Client: A tryptophan on a helix marks the site on this target, a bacterial 3'-5' exoribonuclease Rv2179c-like domain-containing protein.

The target sequence is MAERIYVVTDIEVDGFVPGAHSMLALASVAVTGSGRQVSEFEAVLERLPGAQPNPATWSWWLSQPPEVLAASTEGARPVPEVMAEFVGWVQGLGEERELVASPLGFDGTYVDHYLRRFTAYGLAQGPDETDRLFHGAGLCLKSLACGLVGGDPATFSVHDLPSEWFGQVEHTHRAIDDARGYAHLLVEVLRRSRDRAGTS

The starting nanobody is EVQLVESGGGVVQPGGSLRLSCAASGFTIGDKWMYWYRQAAGIERELIASISDLGETLYVDSVKGRFTISRDNSENTMYLQMNSLRAEDTGLYYCATALLIRGTPQTVWGQGTLVTVSS

Here is the predicted structure of the unmutated complex.
Amino acid sequence: MAERIYVVTDIEVDGFVPGAHSMLALASVAVTGSGRQVSEFEAVLERLPGAQPNPATWSWWLSQPPEVLAASTEGARPVPEVMAEFVGWVQGLGEERELVASPLGFDGTYVDHYLRRFTAYGLAQGPDETDRLFHGAGLCLKSLACGLVGGDPATFSVHDLPSEWFGQVEHTHRAIDDARGYAHLLVEVLRRSRDRAGTS
Amino acid sequence: EVQLVESGGGVVQPGGSLRLSCAASGFTIGDKWMYWYRQAAGIERELIASISDLGETLYVDSVKGRFTISRDNSENTMYLQMNSLRAEDTGLYYCATALLIRGTPQTVWGQGTLVTVSS
Repeated sequence: MAERIYVVTDIEVDGFVPGAHSMLALASVAVTGSGRQVSEFEAVLERLPGAQPNPATWSWWLSQPPEVLAASTEGARPVPEVMAEFVGWVQGLGEERELVASPLGFDGTYVDHYLRRFTAYGLAQGPDETDRLFHGAGLCLKSLACGLVGGDPATFSVHDLPSEWFGQVEHTHRAIDDARGYAHLLVEVLRRSRDRAGTS
Repeated sequence: EVQLVESGGGVVQPGGSLRLSCAASGFTIGDKWMYWYRQAAGIERELIASISDLGETLYVDSVKGRFTISRDNSENTMYLQMNSLRAEDTGLYYCATALLIRGTPQTVWGQGTLVTVSS
């Protein structure tokens, strides 16, 4: 029986439209539903040719100390190389794999765009694409947590949840910090969801 | 050895011009986000201009239209052209960037160059 591996992913961007703007950093933490951490992936990517930063996003980055942006720009590597390594890393994790993000609609759309553009894979692969990178179209951690706690989808923020659900996470300004916190949150949410399902 | 060295500061009358230089050594500036900050006496250091890894520029309102940030990759040097100088532009001017030093992003500062605008 294959154990499902959740690829809990966070990104940093210079804008909100994939392709017009760029993904600056990609970070993932691979965990099981029981909370066993399997592996991590972290990369900083060169900006896409022909893309421009969103002016408001750029102003936000510049409002931070310079090292905050540098955590997502220094050591940038060619996008096709990073995306090939990400694919190879995901393929090495196990037989059943699912992307997780909060919210999925943002990070998942960026990851899907980069996968489709630079690799043979995607997040939202069709039923005739039998060589799959992920075994599901993604799991939205924000939505799952909202449903678990009975929150209002219009106003719910995962950051209103108890801080201990995120574990103990270093603050280094890198996307991997957030990905680690979300991995702990996912495990907590899945545990509590199983407990709810077990009641009569 | 990673170093930033500013030069070109001095005393100038209101309405005058100065060109500051920021020479970099130990790394290449061409693909870096680079910054100019200034510090007036008794005030925190403030960002005034930036240039991105792709050459995009941004200025704070108080200097927009008067100051121009640029760089020359062949000389590994960033510049700040300051025109129409005012008394409130007086201060220490620092260039900065952030680099990975032993895997950790750290801000690298120059020592500063003094600009005095007085009649």

Consultant: That is the target's Trp58, in a largely helical stretch that continues through Leu62 and Pro66 to Glu74, with Arg47 on a nearby loop. Numbering is sequential along each chain, without an antibody scheme. Every structure and binding effect here is computed, not measured.

Client: In the first trial, does the nanobody with Leu54 to Asn and Ala98 to Arg outperform the start at binding?

Consultant: No, it is predicted to underperform badly. In the start, CDR2's Leu54 rests against target Arg47 and CDR3's Ala98 against target Pro66. The variant has no reliable pose. Arginine may be too large beside the proline, but either substitution could be responsible.

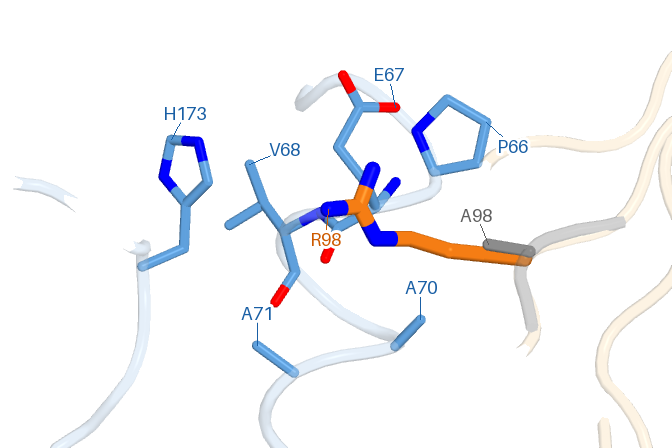
Ala98 to Arg is overlaid on the earlier pose near target Pro66, Glu67 and Ala70, with the old side chain gray, the new one orange and target residues blue. Here and below, any dashes link polar atoms that lie close in one sampled model; the text follows the consensus of the predictions, so the two can differ.

Client: Is Leu99 to Phe likely to gain or lose affinity?

Consultant: Likely neither; predicted affinity holds, so the start remains the running best. Leu99 in CDR3 only grazes target Glu74, and phenylalanine finds no lasting contact. Packing shifts elsewhere, with little net effect.

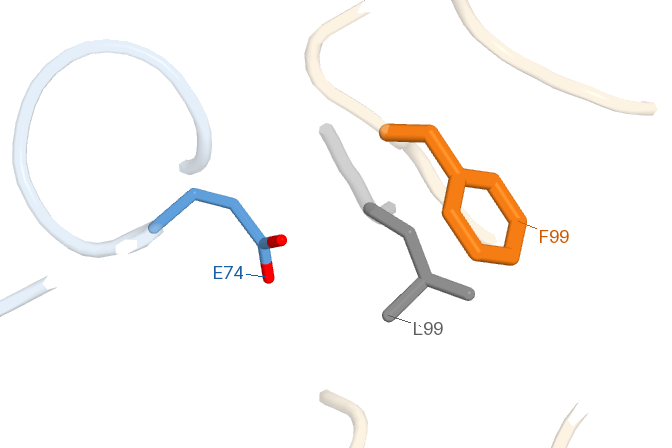
Leu99 to Phe is shown with target Glu74.

Client: Which direction does binding move with Thr107 to Tyr?

Consultant: Sharply downward, in the prediction. Thr107 in CDR3 lies against target Pro66 and hydrogen-bonds to Glu67. The variant cannot be placed with confidence. Tyrosine also has a hydroxyl, but carries it at the end of a ring that probably does not fit here.

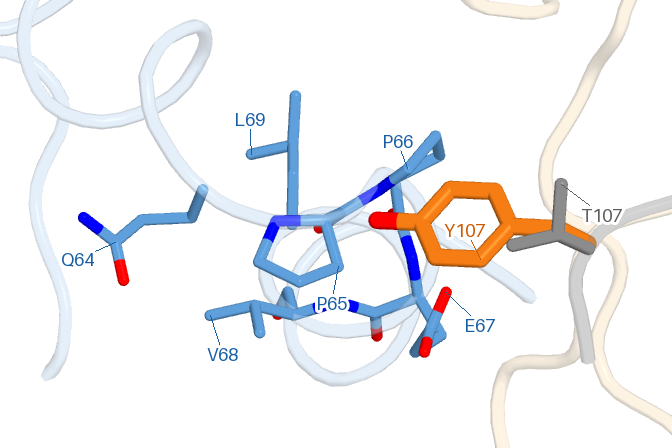
Thr107 to Tyr is overlaid on the earlier pose near target Pro65, Pro66 and Glu67.

Client: Does Ser52 to Gly with Glu56 to Leu outperform the running best?

Consultant: No, it is expected to underperform. In CDR2, Glu56 forms a salt bridge with target Arg47 and touches Pro53; leucine trades these for contact with target Trp58. Glycine gives up Ser52's faint contact with Arg47. Lost polarity or a looser loop could each explain the decline.

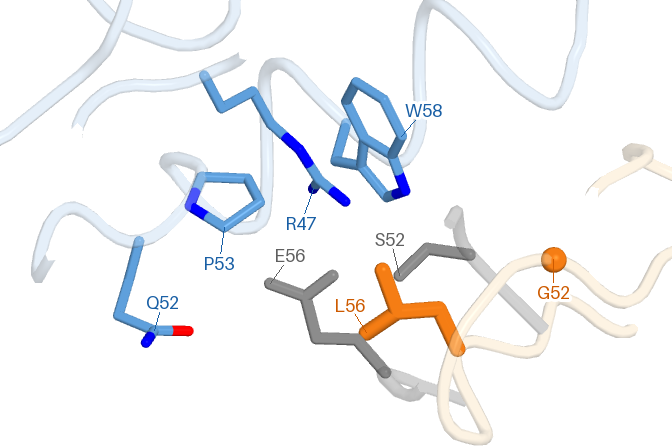
Ser52 to Gly and Glu56 to Leu appear with target Arg47, Pro53 and Trp58.

Client: How would you assess Trp33 to Gln for affinity?

Consultant: It probably holds, by the prediction. Trp33 in CDR1 spans target Trp58, Leu62, Leu69 and Thr73, while glutamine reaches only the leucines. The large ring apparently contributes less than its footprint suggests, though with no gain from replacing it, it stays.

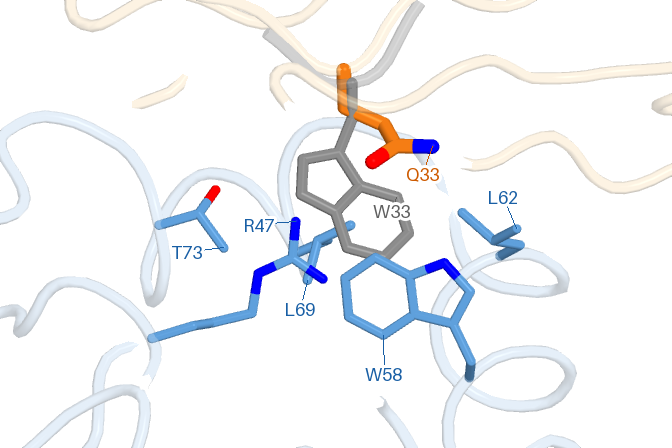
Trp33 to Gln appears with target Trp58, Leu62, Leu69 and Thr73.

Client: Where does binding go with Leu99 to Thr?

Consultant: Nowhere; computed binding stays flat. Threonine, like leucine, merely brushes target Glu74, so there seems little to gain or lose. Leu99 stays.

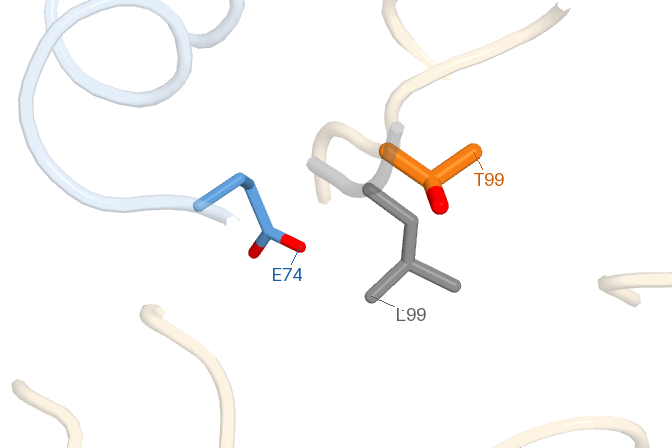
Leu99 to Thr is shown beside target Glu74.

Client: Does Ser52 to Ile with Ala98 to Asp beat the running best?

Consultant: No, it is predicted to fall far behind. Ser52 skims target Arg47 and Ala98 meets target Pro66, but the variant has no dependable pose. A charge against the nonpolar proline could be costly, as could extra bulk in CDR2.

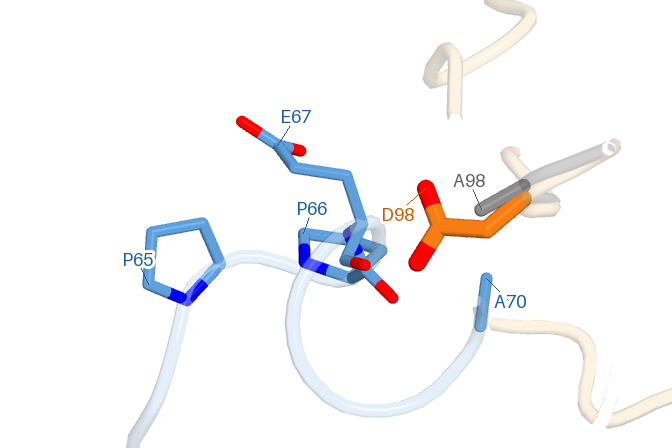
Ala98 to Asp is overlaid on the earlier pose near target Pro66, Glu67 and Ala70.

Client: Would Leu100 to Lys gain or lose affinity?

Consultant: It is expected to lose a great deal. Leu100 in CDR3 leans on target Glu74, so lysine might seem to offer a salt bridge, yet no convincing complex emerges. Packing against the glutamate may matter more here than pairing with its charge.

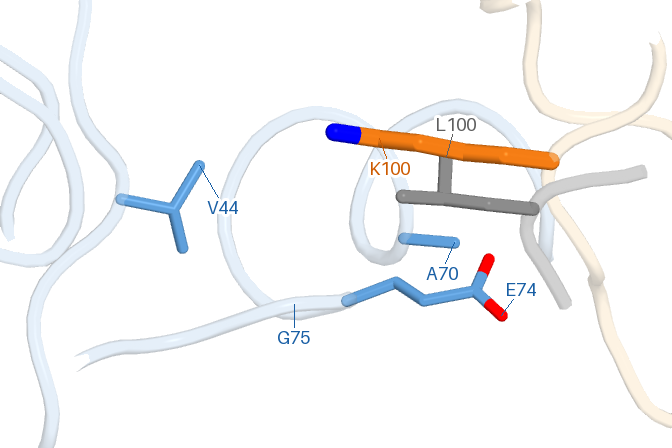
Leu100 to Lys appears with target Ala70, Glu74 and Gly75.

Client: Which way does Leu54 to Glu move binding?

Consultant: Steeply downward, as modelled. Leu54 lies along target Arg47, and with glutamate the nanobody's placement becomes uncertain. Again an opposite charge is no replacement for leucine, perhaps because the position favors a nonpolar surface.

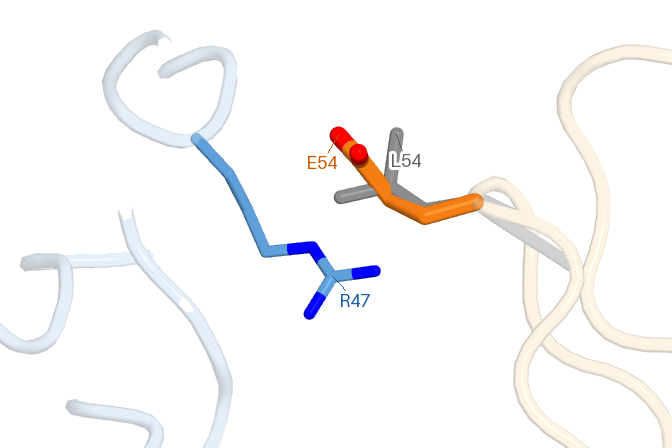
Leu54 to Glu is overlaid on the earlier pose beside target Arg47.

Client: Does Tyr35 to Ala with Ala98 to Gly outperform the running best?

Consultant: No, predicted binding is far weaker. Tyr35 in CDR1 covers target Leu62 and Pro66, and Ala98 touches the same proline. The variant has no trustworthy pose. Both substitutions plausibly strip packing from Pro66, and their effects cannot be separated.

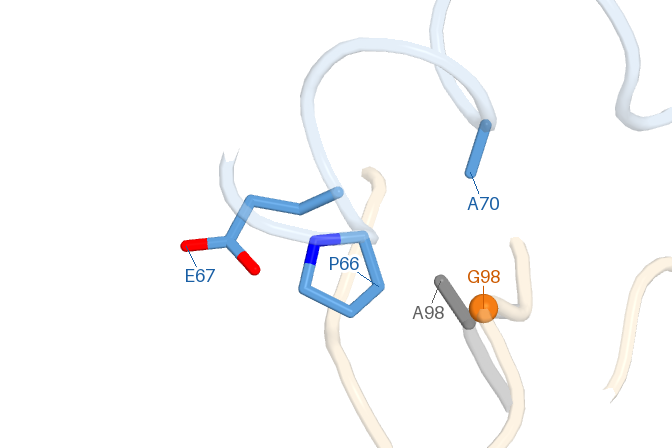
Ala98 to Gly is overlaid on the earlier pose near target Pro66, Glu67 and Ala70.

Client: Is Ser50 to Gly with Asp53 to Thr likely to gain or lose affinity?

Consultant: Likely to lose, by the prediction. In CDR2, Ser50 touches target Leu62 and Asp53 forms a salt bridge with target Arg47. Neither replacement keeps a stable contact, and either loss could account for the result.

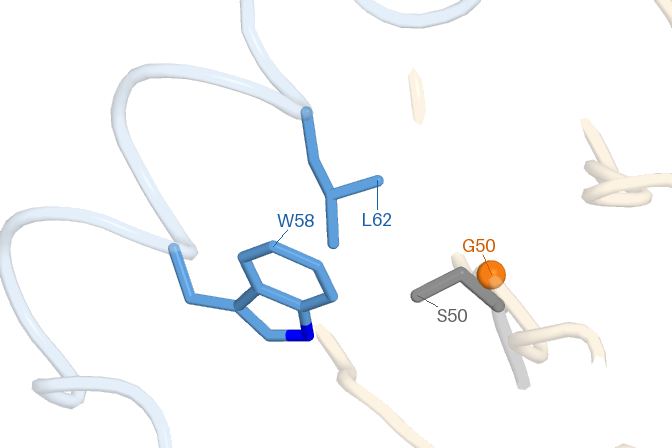
Ser50 to Gly appears with target Trp58 and Leu62.

Client: Does Trp33 to Phe with Leu58 to Tyr outperform the running best?

Consultant: Yes, it is predicted to, and both substitutions carry forward. Phe33 keeps tryptophan's partners. In CDR2, Leu58 reaches only target Leu62, whereas Tyr58 extends to Ser59 and Ser63 too. New hydrogen bonds join binder Ser50 to target Leu62's backbone and binder Glu56 to target Trp58. Broader coverage of the helix may help, though neither substitution is tested alone.

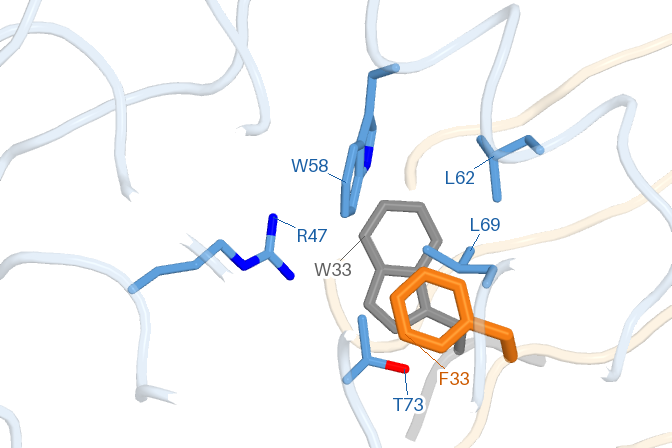
Trp33 to Phe appears with target Trp58, Leu62, Leu69 and Thr73.

Client: Which direction does binding move with Glu56 to Asp?

Consultant: Upward in the prediction, making this the running best. The shorter acid gives up the salt bridge to target Arg47 but retains the hydrogen bond and packing with Trp58. Binder Leu54 also leaves Arg47. These contacts do not explain the gain.

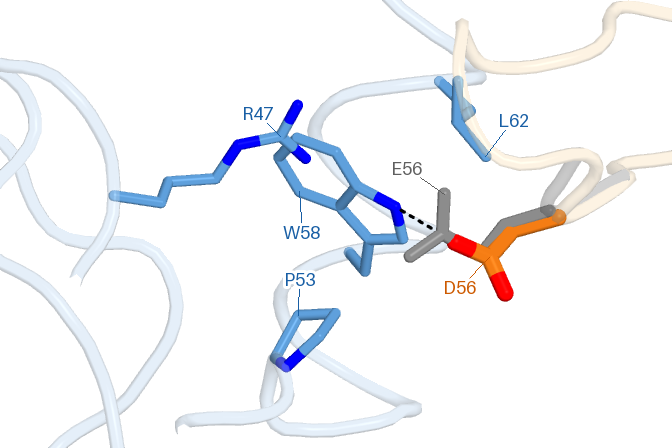
Glu56 to Asp appears with target Arg47, Pro53 and Trp58.

Client: Should Pro105 to Ile gain or lose affinity?

Consultant: It is expected to gain, and it is kept. Pro105 in CDR3 sits against target Glu67, Ala70 and Ala71. Isoleucine preserves those contacts and reaches Glu74, which also gains a hydrogen bond from binder Leu100's backbone. Longer nonpolar reach or a freer backbone may let the loop settle better.

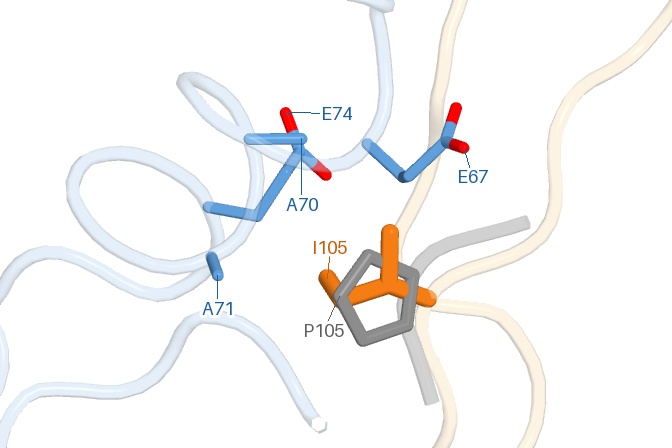
Pro105 to Ile appears with target Glu67, Ala70, Ala71 and Glu74.

Client: On this background, does Leu99 to Thr outperform the running best?

Consultant: No, they are predicted to perform alike, so Leu99 stays. Threonine now hydrogen-bonds to target Glu74, which leucine only grazes. That bond may simply replace one with water.

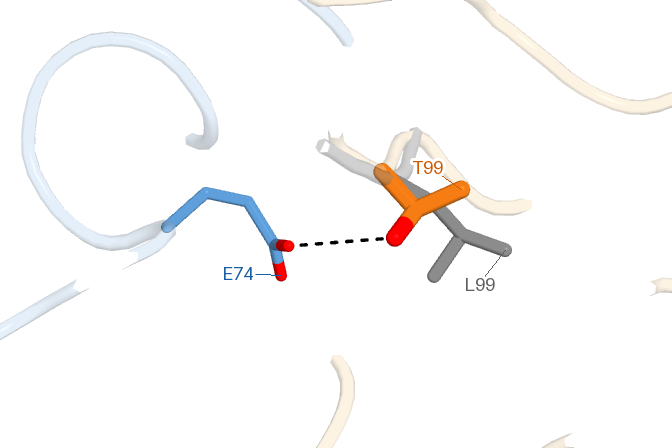
Leu99 to Thr is shown with target Glu74.

Client: Where does binding go with Phe33 to Gln and Tyr35 to Met?

Consultant: Downward, as computed. Gln33 loses target Trp58 and Thr73, though it hydrogen-bonds to Leu62's backbone. Met35 still touches target Pro66, but binder Thr107 no longer does. Glutamine's earlier tolerance casts suspicion on methionine, although this trial does not isolate it.

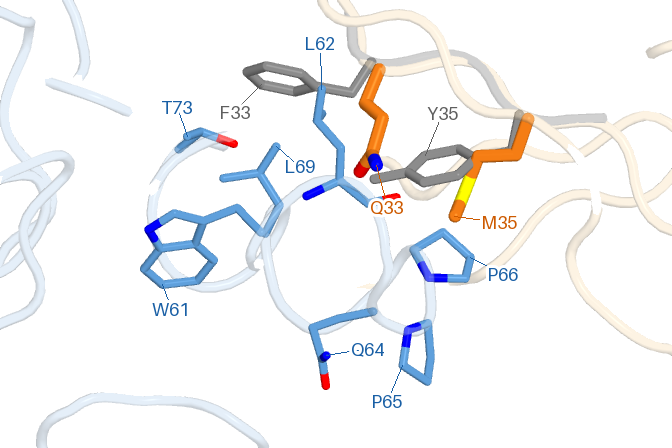
Phe33 to Gln and Tyr35 to Met appear with target Leu62, Pro66, Leu69 and Thr73.

Client: Does Phe33 to Ser gain or lose affinity?

Consultant: Likely neither; predicted affinity holds, and Phe33 stays. Serine gives up the ring's packing and only skims target Leu62 and Leu69. CDR2 may compensate, as Ser52 hydrogen-bonds to target Trp58 and Leu54 meets target Arg47 and Pro53.

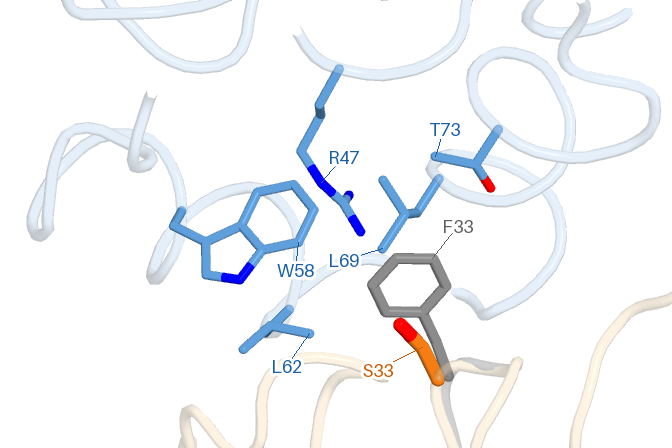
Phe33 to Ser appears with target Trp58, Leu62, Leu69 and Thr73.

Client: Which design is best overall?

Consultant: The one combining Trp33 to Phe, Glu56 to Asp, Leu58 to Tyr and Pro105 to Ile. It is predicted to bind far better than the start, with a confidently modelled interface.

Its sequence is EVQLVESGGGVVQPGGSLRLSCAASGFTIGDKFMYWYRQAAGIERELIASISDLGDTYYVDSVKGRFTISRDNSENTMYLQMNSLRAEDTGLYYCATALLIRGTIQTVWGQGTLVTVSS

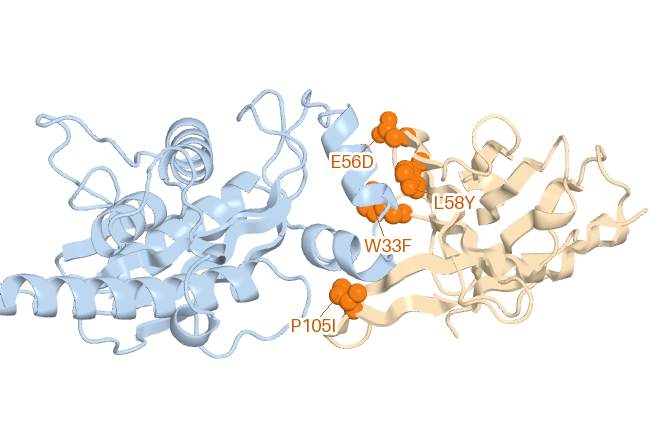
The whole final complex shows the target in pale blue and the binder in pale orange, with side chains that differ from the start as orange spheres.

Client: What does this target want from a binder?

Consultant: The predictions favor a close fit around target Pro66, supplied by binder Tyr35, framework Tyr37, a small Ala98 and a compact Thr107 that bonds to target Glu67. From target Glu67 to Glu74, they favor aliphatic packing by binder Leu100 and Ile105.

Along target Trp58 to Ser63, they favor a short acid at binder position 56, and binder Tyr58 together with Phe33. The best design also retains Ser50 for target Leu62's backbone and Asp53 for target Arg47. Binder positions 33 and 99 tolerate quite different side chains.

The predictions argue against a bulky ring at 107, against crowding or hollowing out the surface around target Pro66, and against replacing binder Leu54 or Leu100 with a charged residue just because an opposite charge lies nearby.